# Shaping a nanobody against a bacterial TfoX domain protein

Our target was a bacterial protein containing a TfoX N-terminal domain. The site spanned a helical face, a short strand and nearby loops.

Target sequence: MKPNLKNKYLEKIQGIVFDARPRLSSSSHQLEFKNCFGAVAGYLDNQIFITCGKFGLALRLPPKSLDKLFEQRGVKTLKYFKNGHIKKEYAVIPKYLLEDKIGFKKLIDKSILFAKK

Starting nanobody: QVQLVESGGGLVQAGGSLRLACIASGRTSSLYGMAWFRQAPGKEREFVAAIGFVLGRTYYGESVKGRFTISRDNAKNTVYLQMNRLKPEDTAVYFCAATSRLTLNFVRTEYYDFWGQGTQVTVSS

This is the structural model for those sequences.
């Protein structure tokens, strides 16, 4: 099965969420994805927690988690556009942290918990 | 804008098998997933199985896991439900459903915008 090539960020973000938290697909929570600004955002109960686009993959996280995460190499602020506003509450996660499966699962769990507030 | 037609229902003895088909027509390129639900008289509509089109993954209700298999034929815009080792408890009207929503949660009826008329499956003991 091959979705339209315009859905490459959708396939990536859904794959990442499914691999990290497969039980969300059968939970009582509303899990939905939306296109936005050439990117795809993931929502839990109408609260955004993750987004994927040209900038890579970003998580919406609470302030303490962001402060600690920005101390690590390669973590960046989120801008949807090169000259656009920094989206507060987000961190773009570099590839080596995405590949740390245990560490990334902890980060996505914090993002999901933050979205449930 | 999307029409769903089920087929393959009928009467079968316990332990038998049936294969349901759901043919989608219309603006099928907008679909991101298809599913089967069932409803017995006096009961709420129950999730049976789904296939998501983005990741190609399949999902099953606990009561049918290991006995039913959902599959998709992209060339024919058709989704199948292979039902093996049928039990009287599987007796229900089986509904095909499809969604244009970008979701990973395929068990909730609220995510399905298009529904077929249903096909009766009756499993006799």
């Amino acid at each position: 099965m091959k979705p339209n090539l315009k859905n490459k960020y959708l396939e990536k973000i859904q794959g990442i969420v499914f691999d990290a938290r497969p039980r969300l697909s059968s939970s009582s929570h509303q899990l939905e994805f939306k296109n936005c600004f050439g990117a795809v955002a993931g929502y839990l109960d109408n609260q955004i927690f993750i987004t994927c686009g040209k900038f890579g993959l970003a998580l919406r996280l609470p302030p303490k988690s962001l402060d600690k995460l920005f101390e690590q190499r390669g973590v960046k602020t989120l801008k949807y556009f090169k000259n656009g506003h920094i989206k507060k509450e987000y961190a773009v996660i570099p590839k080596y942290l995405l590949e740390d499966k245990i560490g990334f699962k902890k980060l996505i769990d914090k993002s999901i918990l933050f979205a449930k507030k | 804008q999307v029409q769903l037609v089920e087929s393959g229902g009928g009467l079968v003895q316990a332990g038998g098998s049936l294969r349901l088909a759901c043919i989608a027509s219309g603006r099928t390129s907008s679909l991101y997933g298809m599913a089967w639900f069932r409803q017995a008289p006096g009961k709420e509509r129950e999730f049976v199985a789904a296939i998501g089109f983005v990741l190609g993954r399949t999902y099953y209700g606990e009561s049918v896991k290991g006995r039913f298999t959902i599959s998709r034929d992209n060339a024919k815009n058709t989704v199948y439900l292979q039902m093996n080792r049928l039990k009287p408890e599987d007796t229900a009207v089986y509904f095909c459903a499809a969604t244009s929503r970008l979701t990973l949660n395929f068990v909730r009826t609220e995510y399905y915008d298009f529904w077929g008329q249903g096909t009766q499956v009756t499993v006799s003991s």

Structures and effects on binding alike came from computation, and nothing was measured. Numbering is sequential along each chain, with no antibody scheme applied.

At the start, the nanobody's CDR2 lay against the target's helical face, around L10, Q14 and F18. CDR3 followed the target from S25 to the strand at L31–F33. Each mutant was built on the best design so far, which I'll call the template.

## 1. L55→I

We began with L55→I in CDR2, and this mutant was predicted to be the stronger binder. Isoleucine kept leucine's packing against target E11, Q14 and G15 and also reached F18, while binder L104 gained a backbone hydrogen bond to target S25. Branching nearer the backbone probably fitted this helix better. The mutant became the template.

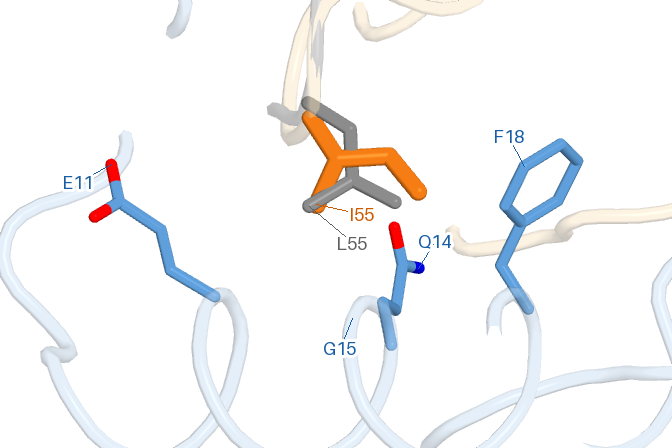
L55→I beside target E11, Q14, G15 and F18, with the old side chain gray, the new one orange and target residues blue. Throughout, dashed lines are the polar contacts of just the one model drawn; the text follows the consensus of the predictions, so the two can differ.

## 2. T58→A + S100→T

Next came T58→A + S100→T, probably a neutral change by prediction. Neither position, in CDR2 and CDR3 respectively, held a lasting target contact before or after, which may explain it. The template stayed.

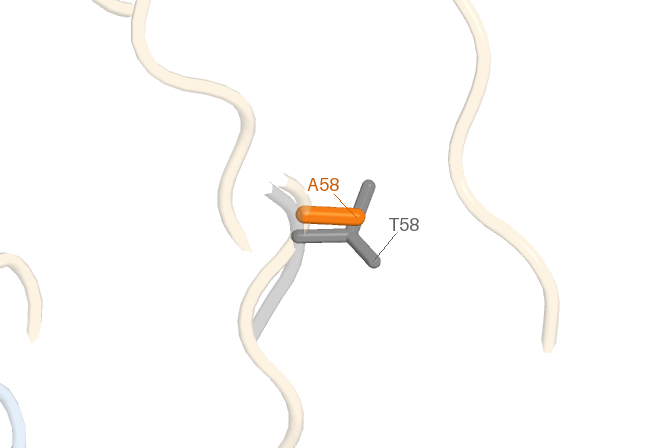
T58→A, with no target residue near enough to draw.

## 3. V107→A

V107→A gave no change in predicted binding. This CDR3 valine had rested against target S26, whereas alanine only grazed S25, and binder L104 lost its hydrogen bond to S25. Those contacts apparently mattered little. Valine was retained.

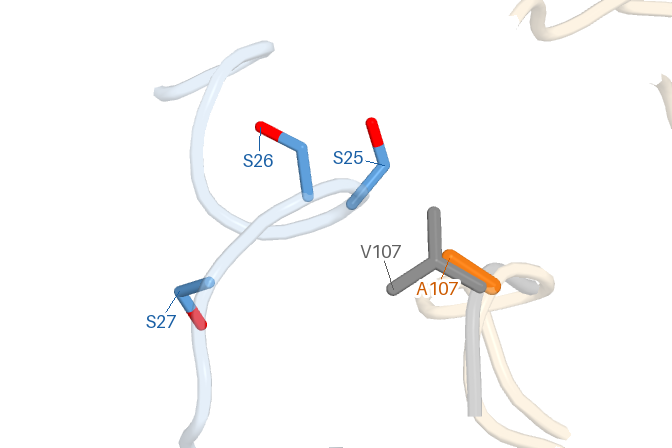
V107→A beside target S25, S26 and S27.

## 4. Y32→E + V107→A

With Y32→E + V107→A, computed affinity seemed about the same as the template's. In CDR1, glutamate gave up tyrosine's packing against target P3, and the changes seen with alanine alone recurred. The P3 contact therefore looked dispensable here. Neither replacement was kept.

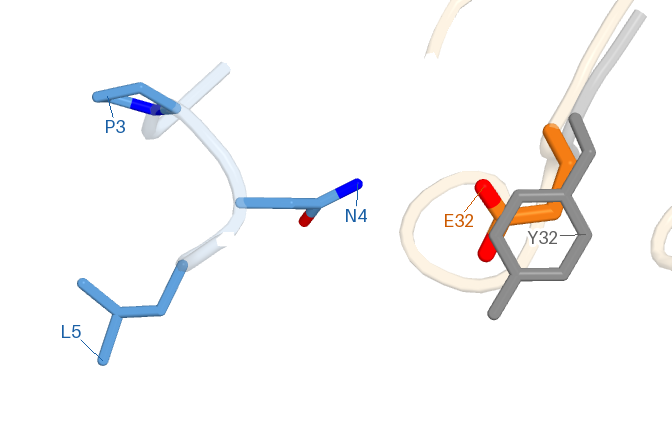
Y32→E near target P3, N4 and L5.

## 5. F106→V

The F106→V mutant, altered in CDR3, was modelled as the weaker binder. Phenylalanine's backbone had hydrogen-bonded to that of target S25; valine packed against F18 instead. The nanobody shifted, moving its V54 off target L10 and Q14 toward N7 and K8, and its I55 off Q14. The aromatic ring may have helped seat both loops, and it stayed.

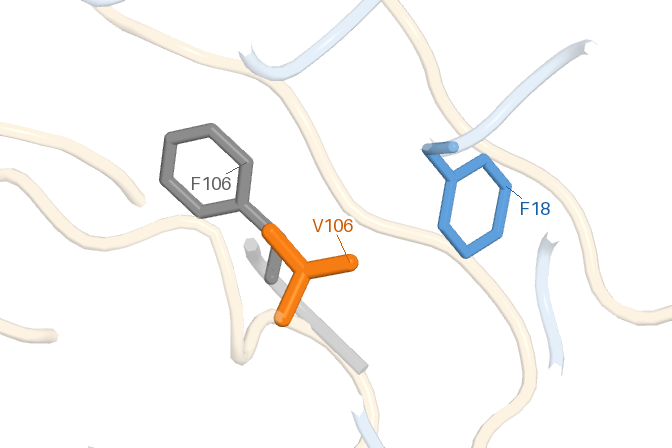
F106→V beside target F18, with the old binder laid onto the new pose.

## 6. S29→E + Y59→S

For S29→E + Y59→S, the prediction was a probably worse binder. Position 29, in CDR1, only skimmed the target's N-terminal loop either way. In CDR2, serine lost tyrosine's packing against target F18 and S25, and binder L104's bond to S25 also went. Lost aromatic packing was a plausible cause, though neither replacement was tried alone. Both were dropped.

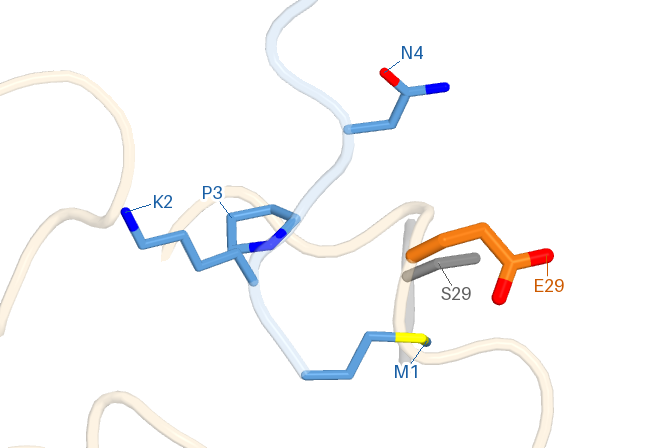
S29→E near target M1, K2, P3 and N4.

## 7. N105→M

N105→M gave a far worse predicted binder. This CDR3 asparagine had packed against target S25 and hydrogen-bonded to the backbone of S27 and H29. With methionine, the nanobody could not be placed reliably, probably because a greasy side chain cannot satisfy exposed backbone as an amide does. Asparagine remained.

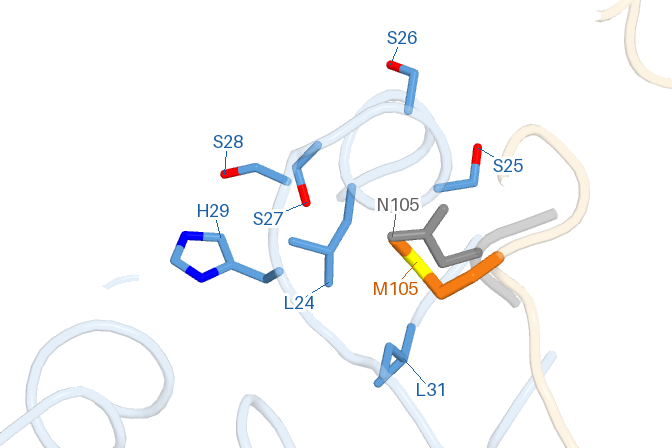
N105→M amid target L24 through H29 and L31.

## 8. Y32→R

Y32→R seemingly left predicted affinity about where it was. Arginine let go of target P3, while binder T103 picked up a backbone hydrogen bond to target Q14. This template apparently tolerated either charge at position 32, but kept its tyrosine.

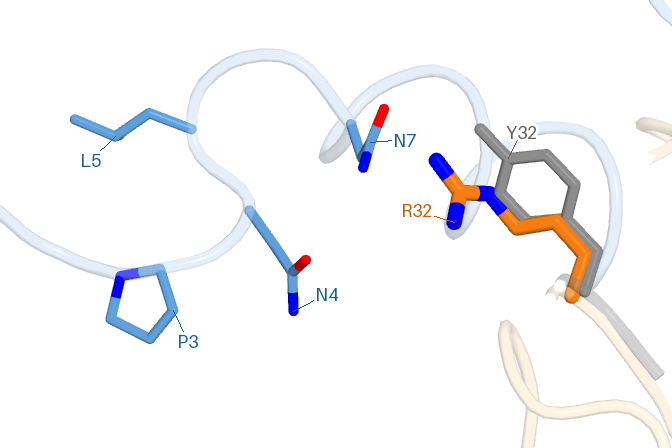
Y32→R near target P3, N4, L5 and N7.

## 9. L104→N + R108→D

The L104→N + R108→D mutant was expected to bind far more weakly, and no trustworthy binding arrangement emerged. In CDR3, leucine had nestled among target Q14, V17, L31 and F33, and arginine had bonded to the backbone of S28. A polar amide would probably suit that largely hydrophobic patch poorly, but either replacement could have contributed. Neither went forward.

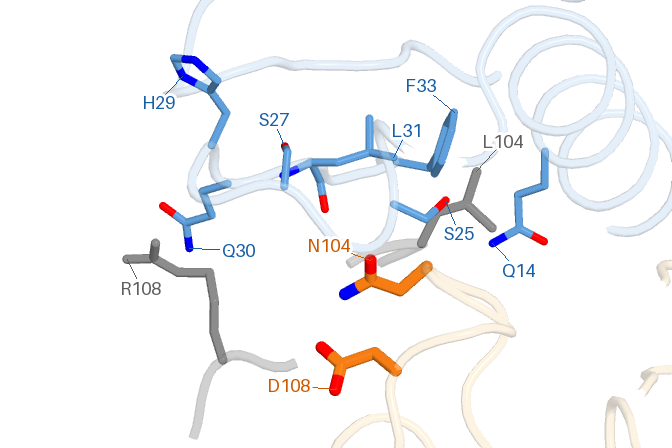
L104→N + R108→D with target residues including Q14, S27, L31 and F33.

## 10. T103→S + N105→K

Then came T103→S + N105→K, by computation probably a much worse binder, with no dependable placement. Both original CDR3 side chains had hydrogen-bonded to target backbone, threonine at L31 and asparagine at S27 and H29. Serine retains a hydroxyl, whereas lysine is long and charged and may have fitted badly, although their effects were not separated. The template stood.

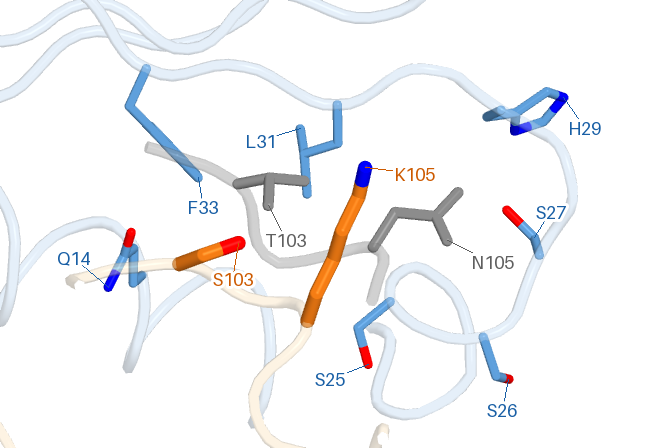
T103→S + N105→K with target residues including S25, S27, H29 and L31.

## 11. I55→Y

I55→Y made predicted binding far worse. Isoleucine had fitted against target E11, Q14, G15 and F18, but with tyrosine the nanobody's position became uncertain. The shallow hollow that a glycine leaves on a helix was perhaps too small for the ring. Isoleucine stayed.

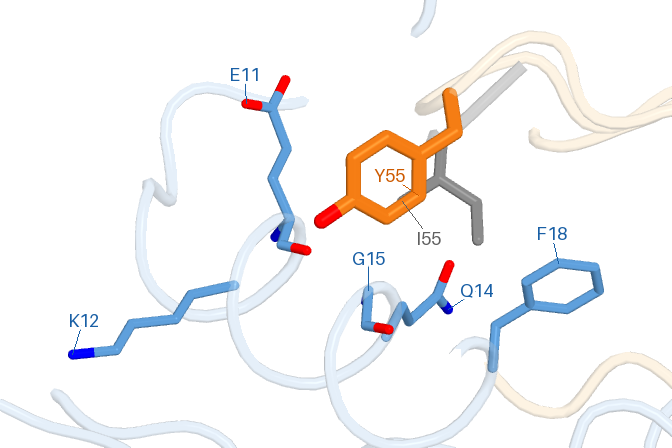
I55→Y laid onto the earlier design's pose, beside target E11, K12, Q14, G15 and F18.

## 12. G52→L + T58→A

With G52→L + T58→A, both in CDR2, modelled affinity appeared higher. Neither position had held a steady contact; now leucine packed against target F18 and alanine brushed it. The pose shifted, so binder L104 also reached F18, and binder N105 gained bonds to the backbone of target L24 and L31.

In exchange, binder Y59 and L104 lost their contacts with target S25, and binder R101 its salt bridge to target E32. Fuller burial of F18 and the new bonds plausibly outweighed those losses. The gain belonged to the pair, and both entered the template.

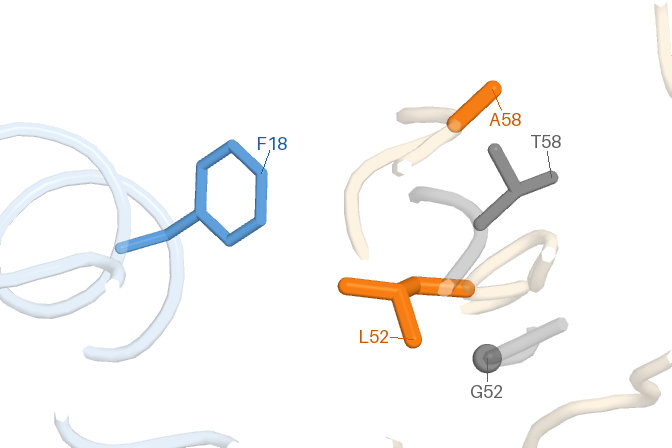
G52→L + T58→A beside target F18.

## 13. Y32→I

The Y32→I mutant was built from this new template and predicted to be by far the weaker binder, with no reliable pose. Tyrosine had only grazed target P3, and the previous template had tolerated charged residues here, so the contacts did not explain this. The replacement was discarded.

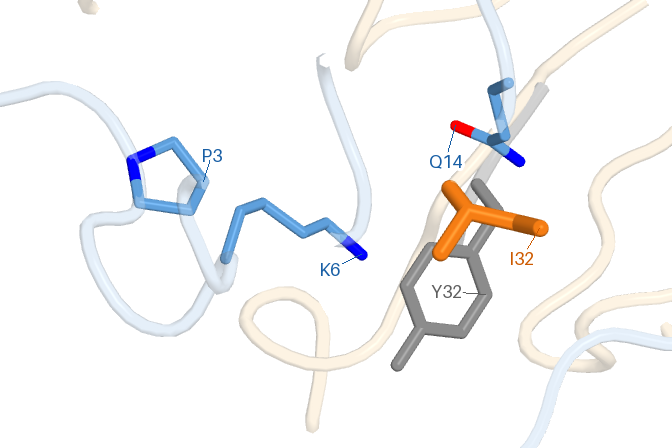
Y32→I with target P3, K6 and Q14.

## 14. I55→V

For I55→V, the calculation pointed to a much worse binder. One carbon shorter, valine held target Q14 but lost E11, G15 and F18, and binder L52 came off F18 too. Taken with leucine and tyrosine, this suggested a tight requirement for both size and shape. The template kept isoleucine.

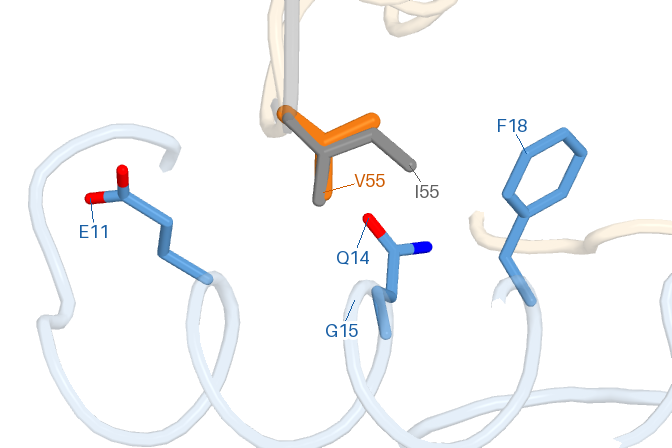
I55→V beside target E11, Q14, G15 and F18.

## 15. L102→A

L102→A gave a better predicted binder. This CDR3 position kept its backbone hydrogen bond and packing with target F33 but gave up L10, against which binder Y32 now packed. A backbone bond needs no large side chain, and trimming leucine may have made room for the tyrosine. This mutant became the template.

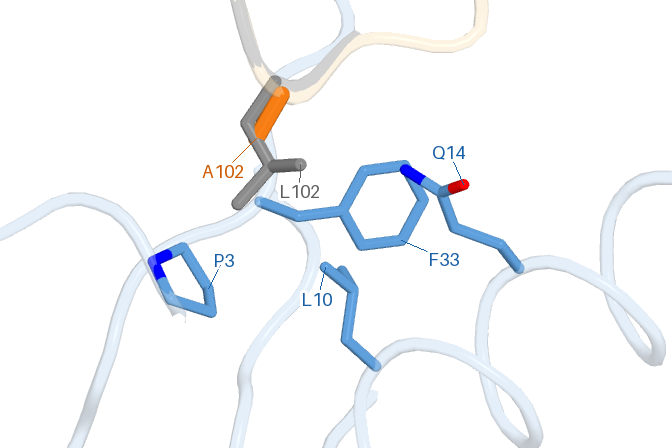
L102→A with target P3, L10, Q14 and F33.

## 16. I55→N + N105→V

With I55→N + N105→V, expected affinity seemed far lower, and no convincing complex formed in the model. Position 55 turned polar where it had packed against the helix, and position 105 lost the amide that had bonded to the backbone of target L24, H29 and L31. Either mismatch might have sufficed. Both replacements were set aside.

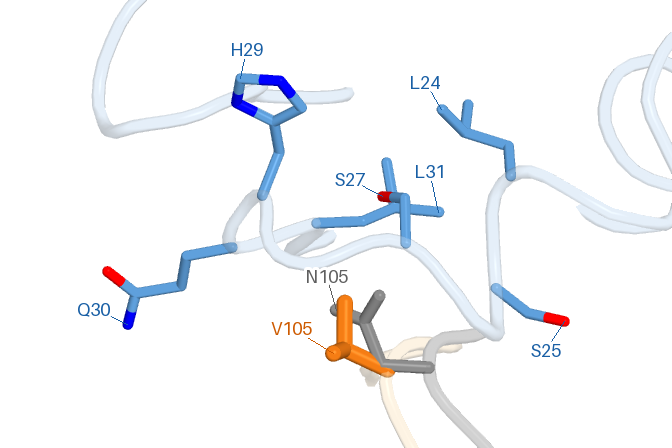
N105→V among target L24, S25, S27, H29, Q30 and L31.

## 17. L104→G

The L104→G mutant was computed to bind much more weakly. Leucine's packing against target Q14, V17, L31 and F33 vanished, and the nanobody adopted a different pose, with glycine bonded backbone to backbone with F33. The leucine side chain probably anchored CDR3, and it was retained.

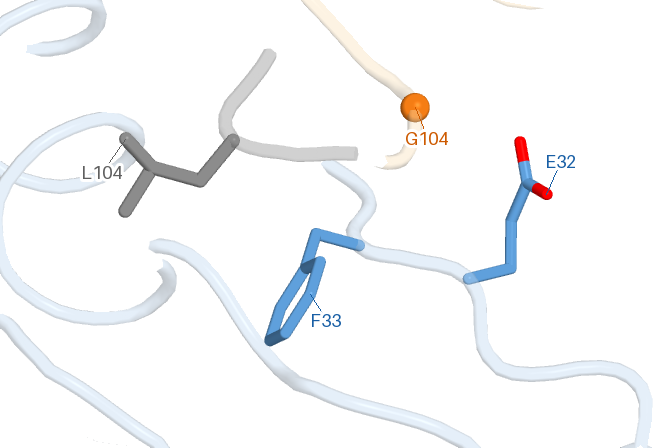
L104→G beside target E32 and F33, with the old binder laid onto the new pose.

## What this target wants

The best design was mutant 15, carrying G52→L + L55→I + T58→A + L102→A. It was predicted to bind far better than the starting nanobody, with a confidently modelled interface.

Final sequence: QVQLVESGGGLVQAGGSLRLACIASGRTSSLYGMAWFRQAPGKEREFVAAILFVIGRAYYGESVKGRFTISRDNAKNTVYLQMNRLKPEDTAVYFCAATSRATLNFVRTEYYDFWGQGTQVTVSS

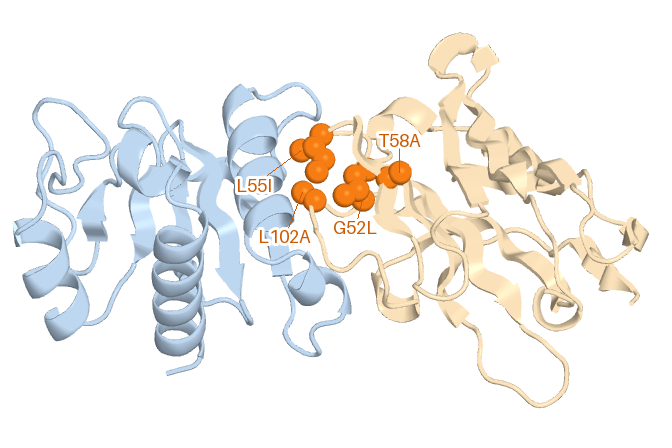
The whole final complex, with the target pale blue, the binder pale orange and side chains that differ from the start as orange spheres.

So what should you take away? On the helical face, the predictions favored close hydrophobic packing around target F18. Binder L52, I55, Y59 and F106 supplied it, beside a salt bridge from binder R57 to target D19. Position 55 preferred isoleucine over leucine and, by a wide margin, over valine or tyrosine.

In CDR3, they favored leucine at 104 against target V17, L31 and F33, and asparagine at 105 to hydrogen-bond with exposed target backbone. At 102, a small alanine kept the backbone bond to F33 while binder Y32 covered target L10.

The predictions argued against stripping the side chain from 104, replacing the amide at 105, shrinking F106 to valine or putting isoleucine at 32. Less certainly, since those replacements came in pairs, they also disfavored small polar residues at 55, 59 and 104.